The target was the DUF4202 domain-containing protein from Flavobacteriales.

Target sequence: MKPTRFETAIALIDKVNSEDVNTYQVAGMAYPKELLYSQRMTRKLLQFEPNASKALQIAARAQHICRWRIPRDEYPMDRVGYLKWREILKKMHADLTTEILKQVDYDAEYIDRIRNIILKKRIKKMKNHKP

Starting binder: GESYEELAEEMENADSFEEKDRILKRFARRYLESEDEEEIEEFLRVFRRFLSKIVSNPESQTAFFLYLLDDAMEDEDEEEE

The two are predicted to dock like this:
């Protein structure tokens, strides 16, 4: 039985996140931290909306992809440094996810949809809108 | 911590998107902290109600929920100022 394009994309994201050297203990077993984060986020998404689109599920799985590669302490330990660190992370997550989605032959329009979810672009417009 | 009823009342009285966003982020944190399945279901009912009032498109509602959870989970793991 051949995996779908969606299943292949999820597997590639999980494979990358399984390389996280930081771990959490789950039932006495050490699991990669960002792999667990992505799985928890997917579960919570589907708890809220069992019919969540595949695009949203990919975004939920990928939005912290490779987060450990840009350590928090490389930025000033104040609020400005924190916000800069978060903005750099969002771009990296979106860029890496874009490369994975190209690898499995998603088209540019679909990739842009997922990229915009990861970058929180619609949410930022809502926050900045004044009636 | 705040109950889902108290947060729901604050949400009804909020005037701006920024105020609603802040209340919903606290809501998301309380949801993530809950271990009681009945309480979790009540949080989800309130989430769905308020998100439907802010955004009519179900896809956008779900994207906003994802944003709120991501933000709340980030705050759990990060240091305060």

All structures and binding effects described here were computed, not observed in experiments.

## Mutant 1

Per the model, binding after K25D, R48K, A63V and E76I moved downward relative to the starting design, the first incumbent. Binder Arg48 had hydrogen-bonded to the backbone of target Gln47 and Phe48, whereas the shorter lysine bonded only to Phe48. Binder Ile76, being uncharged, gave up the salt bridge to target Arg40. These losses may have outweighed removing a like-charge pairing between binder Lys25 and target Lys127.

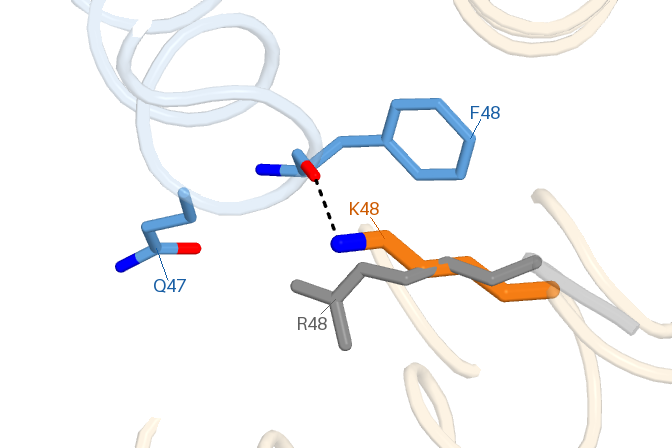
R48K beside target Gln47 and Phe48, with the old side chain in gray, the new one in orange and target residues in blue. Dashes in these pictures mark polar contacts in a single prediction; only those that persist from model to model count as bonds in the text.

## Mutant 2

E18R, E59L and L66F seemed to hurt predicted binding badly. Binder Glu59 had formed a salt bridge with target Arg113 and a hydrogen bond with Ser53, neither possible for a leucine side chain. Binder Phe66 touched more of the target than leucine had, adding Leu56, Ala59 and Ile117, but this did not rescue the mutant. Binder position 18 made no lasting contact either way.

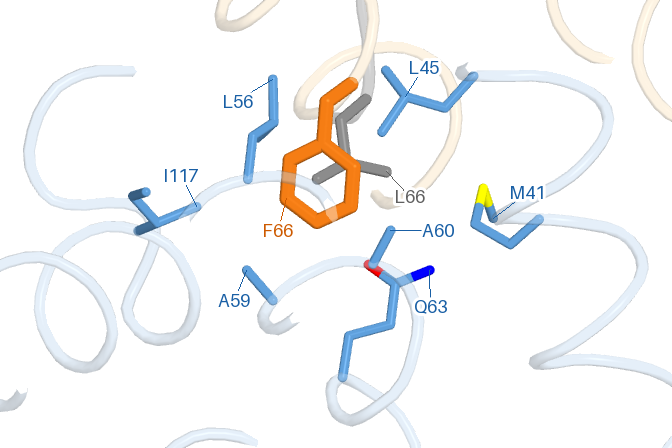
L66F among target Met41, Leu56, Ala59, Ala60, Gln63 and Ile117.

## Mutant 3

Against the incumbent, Y31K, F47W and F64Y were predicted to bind far more weakly. Binder Tyr31 had rested against target Lys44 and hydrogen-bonded to Gln47. Lysine did neither, perhaps repelled by the nearby positive charge. The binder's new Trp47 and Tyr64 kept their predecessors' partners, so Y31K was the most visible suspect.

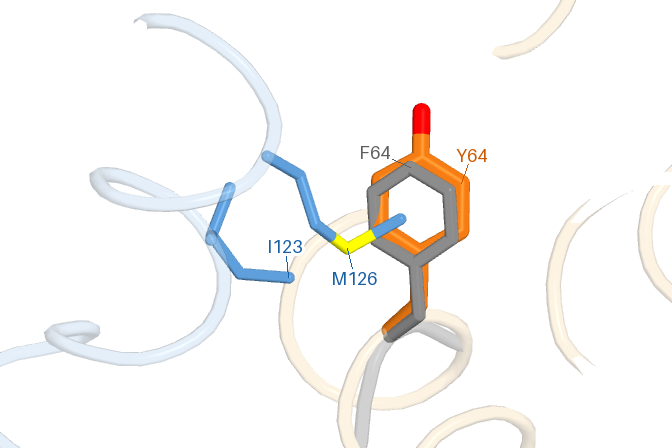
F64Y next to target Ile123 and Met126.

## Mutant 4

Modelled binding fell sharply after F17V, F64I, L66A and E78Q. Binder Leu66, in helix 4, had nestled against target Met41, Ala60 and Gln63, while alanine only grazed the surface. Binder Ile64 lost target Ile123, and binder Val17 lost target Lys127. Shrinking these hydrophobic side chains probably left the interface underfilled.

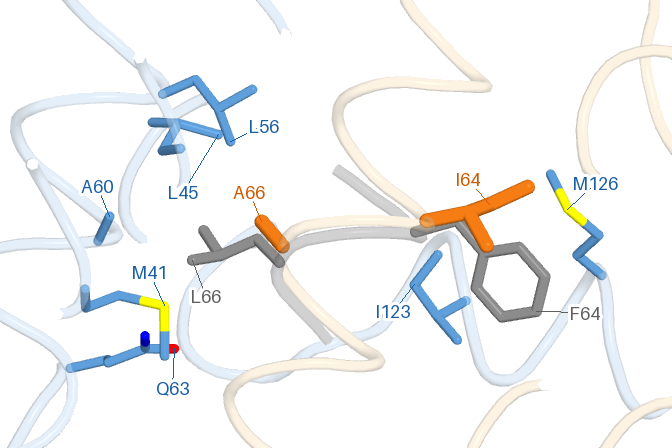
L66A and F64I with target Met41, Ala60, Gln63, Ile123 and Met126.

## Mutant 5

I54F, F65K and E74Q appeared very damaging to predicted binding, and the model could not place the binder reliably. In the incumbent, binder Phe65 had leaned on target Phe48, and binder Glu74 had paired with target Arg67. Putting a charge on a hydrophobic patch and neutralizing a salt bridge were plausible costs, but there were no trustworthy new contacts to check.

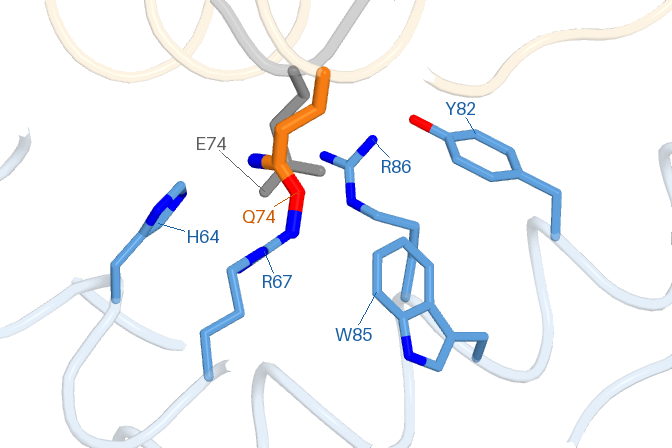
E74Q with target His64, Arg67, Tyr82, Trp85 and Arg86.

## Mutant 6

F17L, E18A and E78D versus the incumbent came out about equivalent in the prediction. Binder Asp78 kept the contact with target Tyr82, binder Leu17 only brushed target Lys127, and binder position 18 still had no partner. These peripheral sites seemed tolerant, and the incumbent stayed.

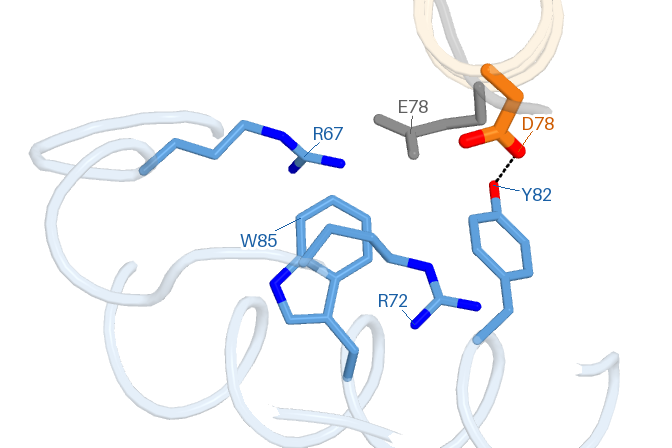
E78D near target Arg67, Arg72, Tyr82 and Trp85.

## Mutant 7

Per the model, A63T, Y67W, M73Q and E74Y moved binding upward, and this mutant became the incumbent. Binder Tyr74, in helix 4, gave up glutamate's salt bridge but still hydrogen-bonded to target His64 and Arg67, while its ring reached Trp85, Arg86 and Leu89. A polar aromatic plausibly suited this mix of basic and hydrophobic groups.

Binder Trp67 hydrogen-bonded to the backbone of target Ile117 and lay along Lys120, Lys121 and Ile123. Binder Thr63 engaged target Leu56 and Ile123, while binder Gln73 lost methionine's contacts with target Arg40 and Met41. No mutation could be credited alone.

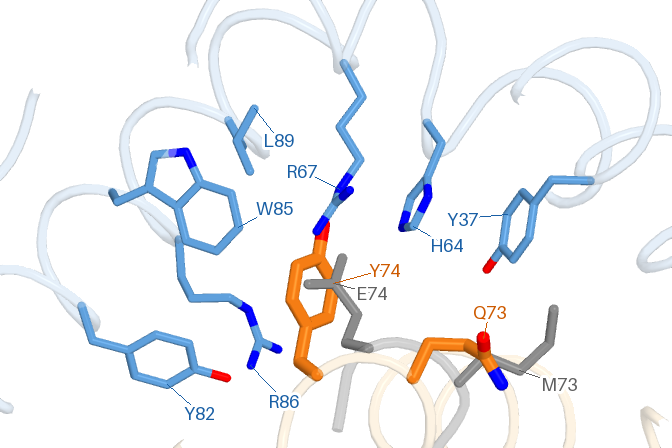
E74Y and M73Q with target Tyr37, His64, Arg67, Tyr82, Trp85, Arg86 and Leu89.

## Mutant 8

V55Y, S60D and T62A seemed to help predicted binding and were carried forward. Binder Ala62 kept target Phe48 and Glu49 but lost Leu45 and Leu56, and the binder's Tyr55 and Asp60 made little contact. Elsewhere, binder Gln61 reached target Phe48, and binder Glu59 bonded to the backbone of target Ser53. The smaller residue may have let helix 4 settle differently, though the contacts did not clearly explain the gain.

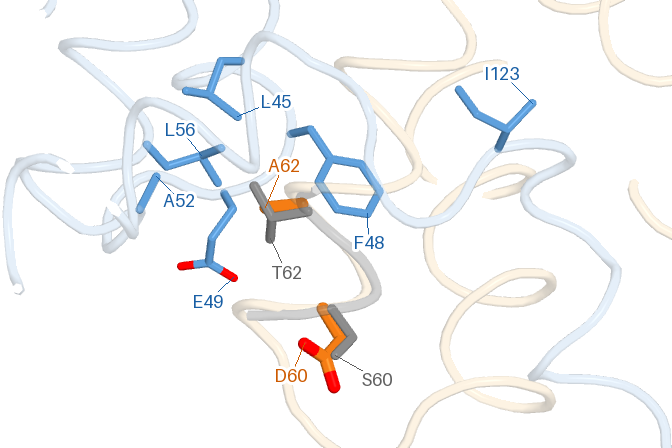
T62A and S60D with target Leu45, Phe48, Glu49, Leu56 and Ile123.

## Mutant 9

Compared with the incumbent, Y31F, A62V, W67M and Y74E gave weaker predicted binding. Binder Glu74 formed salt bridges with target Arg67, Arg86 and Lys120 but lost Trp85 and Leu89, hinting that charge pairing could not replace the ring. Binder Phe31 lacked the hydrogen bond to target Gln47, and binder Met67 lacked the one to target Ile117. Binder Val62 regained target Leu56.

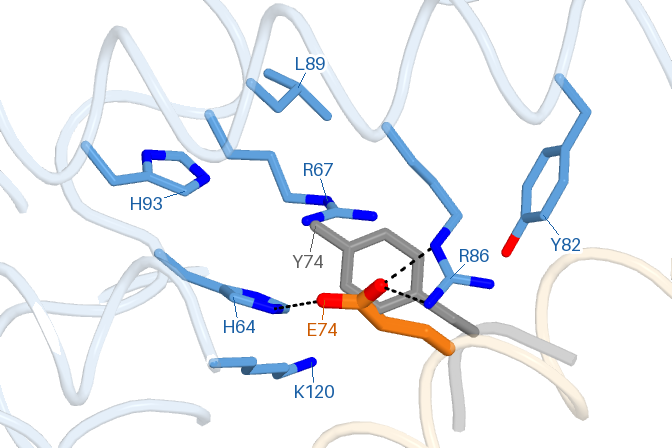
Y74E with target His64, Arg67, Tyr82, Arg86, Leu89 and Lys120.

## Mutant 10

After K20E, D75E and D77E, modelled binding moved neither up nor down, and the incumbent stayed. The longer binder Glu77 reached a salt bridge with target Arg67. Binder Glu75, however, lost aspartate's hydrogen bond to target Tyr82 and salt bridge to Arg86, so the effects may have cancelled. Binder position 20 stayed clear of the target.

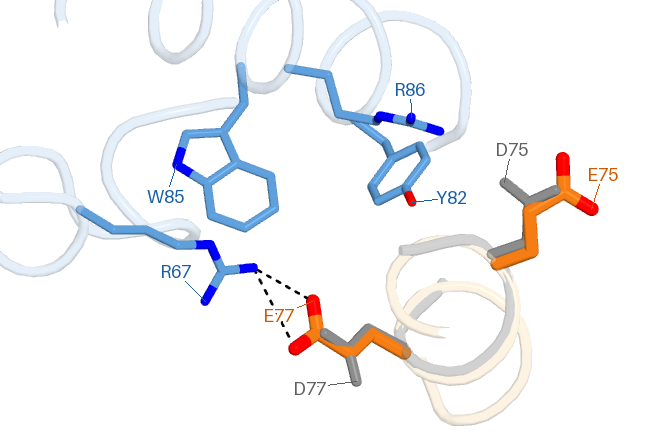
D75E and D77E with target Arg67, Tyr82, Trp85 and Arg86.

## Mutant 11

L51F, F64L, W67Y and L69F looked very harmful to predicted binding. Binder Phe51 largely withdrew from target Phe48, binder Leu64 lost target Met126, and binder Phe69 lost target Lys44. Binder Tyr67 preserved the bond to the backbone of target Ile117. Although all four sites stayed hydrophobic or aromatic, shape apparently mattered too.

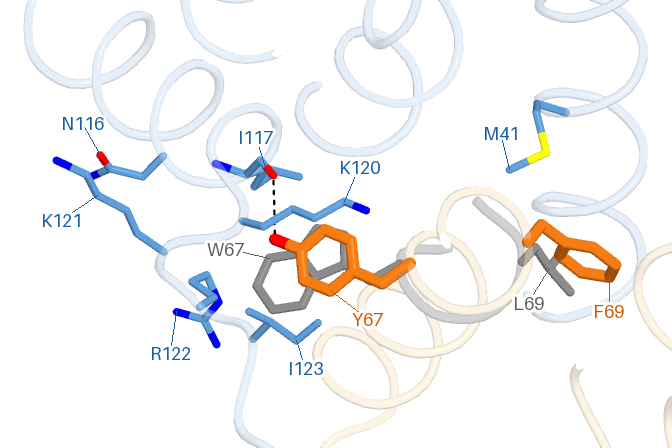
W67Y and L69F with target Met41, Ile117, Lys120, Arg122 and Ile123.

## Mutant 12

F17D, D77E and E81Q were predicted to bind more strongly than the incumbent and replaced it. Binder Glu77 again paired with target Arg67, this time with binder Asp75 retained. Binder Ile54 gained a backbone hydrogen bond to target Met126, as it had in mutant 10. The binder's Asp17 and Gln81 had no lasting partners, so the salt bridge was a plausible but unisolated contributor.

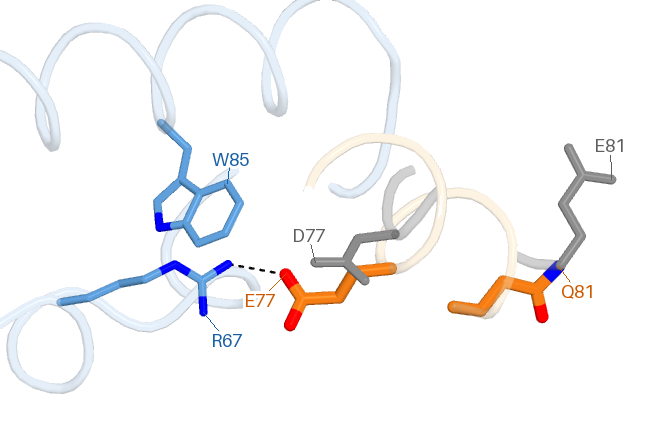
D77E and E81Q with target Arg67 and Trp85.

## Mutant 13

Computed binding after Y31F, D60A and Q73E moved downward. Without a hydroxyl, binder Phe31 again missed target Gln47. Binder Glu73 lost glutamine's hydrogen bond to target Tyr37, and binder Ala60 loosened a contact with target Ile123 that aspartate had by then acquired. Any of these could have contributed.

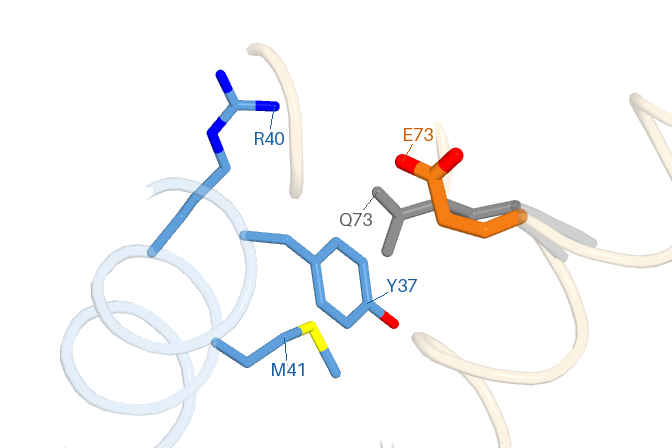
Q73E near target Tyr37, Arg40 and Met41.

## Mutant 14

A8Y, Y31L and Y74N seemed to hurt binding in the model. Binder Asn74 hydrogen-bonded to target His64 and Arg67 but was too small to cover Trp85 and Leu89, again pointing to the ring's value. Binder Leu31 kept target Lys44 but not Gln47. Binder position 8, in helix 1, lay outside the interface.

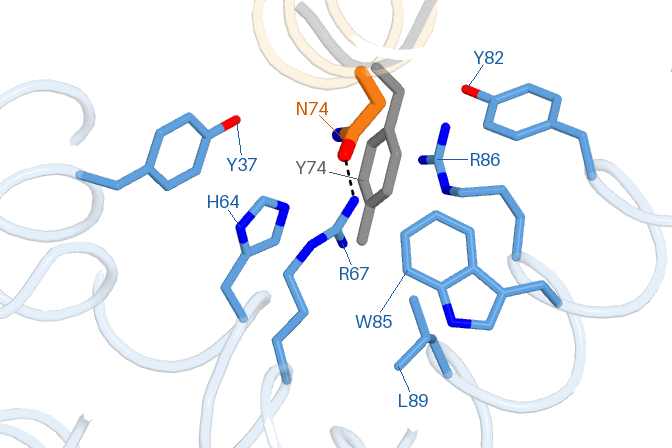
Y74N with target His64, Arg67, Tyr82, Trp85, Arg86 and Leu89.

## Mutant 15

Set against the incumbent, Y31S, R48Y and F65V were predicted to be much weaker. Binder Tyr48, in helix 3, still touched target Phe48 but lost arginine's hydrogen bonds to the target backbone. Binder Ser31 retained only a backbone bond to target Lys44. Binder Val65 offered target Phe48 less surface, and binder Phe47 lost contact with it, suggesting that the cluster around this ring had loosened.

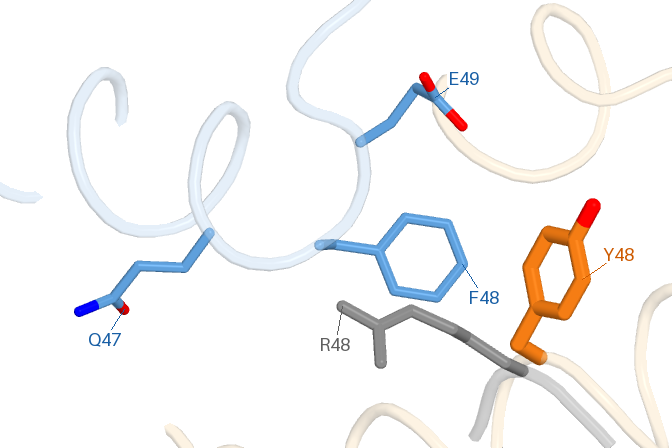
R48Y beside target Gln47, Phe48 and Glu49.

## Mutant 16

Per the model, binding declined after S3D, Y31L, F43I and Y74E. As before, binder Glu74 exchanged target Trp85 and Leu89 for salt bridges, and binder Leu31 missed target Gln47. Binder positions 3 and 43 had no lasting target contact. Each replacement of Tyr74 had come with one of Tyr31, so their costs could not be separated.

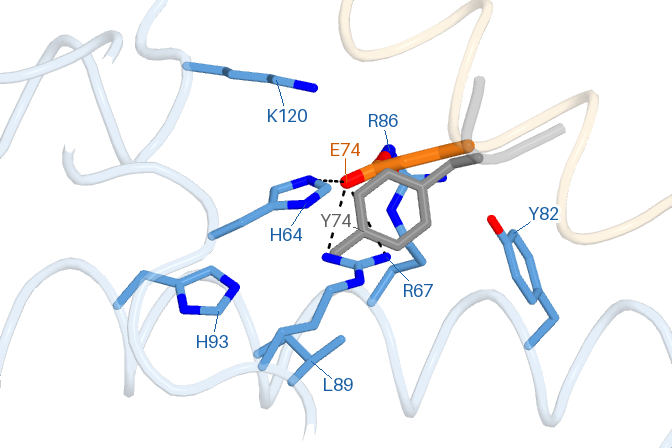
Y74E among target His64, Arg67, Arg86, Leu89 and Lys120.

## Mutant 17

Y55H, P58A and L66K appeared to harm predicted binding. Binder Tyr55, in a loop, had come to lie along target Ile123, Lys124 and Lys125, and histidine lost that grip. Binder Lys66 hydrogen-bonded to target Gln63 but left Met41 and placed a charge beside Leu56 and Ile117, probably an unfavorable setting. Binder position 58 remained marginal.

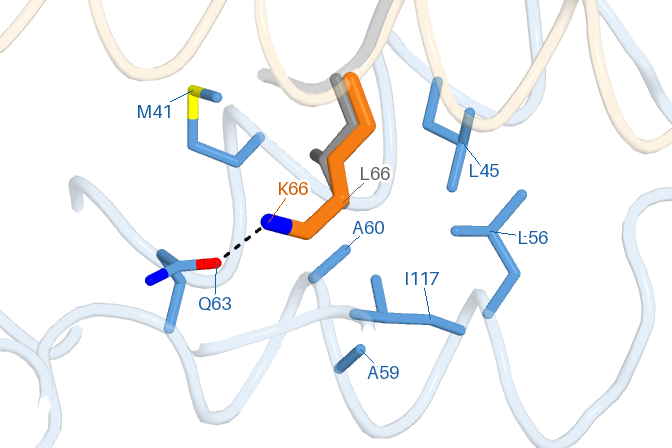
L66K among target Met41, Leu56, Ala59, Ala60, Gln63 and Ile117.

## The final design

The best design was mutant 12, which carried the mutations of mutants 7, 8 and 12. It was predicted to bind far better than the start, with a confidently modelled interface.

Final binder: GESYEELAEEMENADSDEEKDRILKRFARRYLESEDEEEIEEFLRVFRRFLSKIYSNPEDQATFFLWLLDDAQYDEEEEEQ

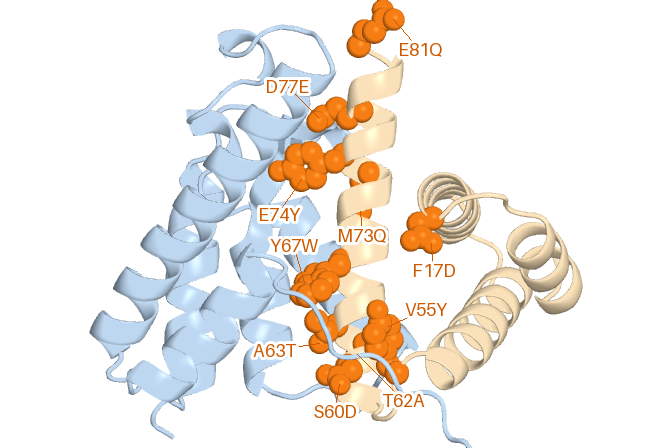
The final complex, with the target in pale blue, the binder in pale orange and side chains that differ from the start as orange spheres.

## What the target wants

The predictions favored a closely fitted hydrophobic core, carried mainly by binder helix 4, although mutations always came in groups and single-site preferences remained inferences. The binder's Leu44, Phe47, Leu51 and Phe65 surrounded target Phe48, with a small Ala62 alongside, and binder Leu66 and Leu69 covered target Met41. Aromatics able to hydrogen-bond were favored at binder Tyr31 for target Lys44 and Gln47, binder Trp67 for target Ile117, and binder Tyr74 for the site formed by target His64, Arg67, Trp85 and Leu89.

Around that core, the predictions favored binder Arg48 bonding to the target backbone, and acids facing the target's basic residues: binder Glu59 with target Arg113, binder Asp70 and Asp71 with target Lys120, and binder Glu77 with target Arg67. They disfavored mutants that put lysine at binder positions 31, 65 or 66, resized the core leucines, or traded the tyrosine rings for smaller side chains, even when new salt bridges or hydrogen bonds appeared.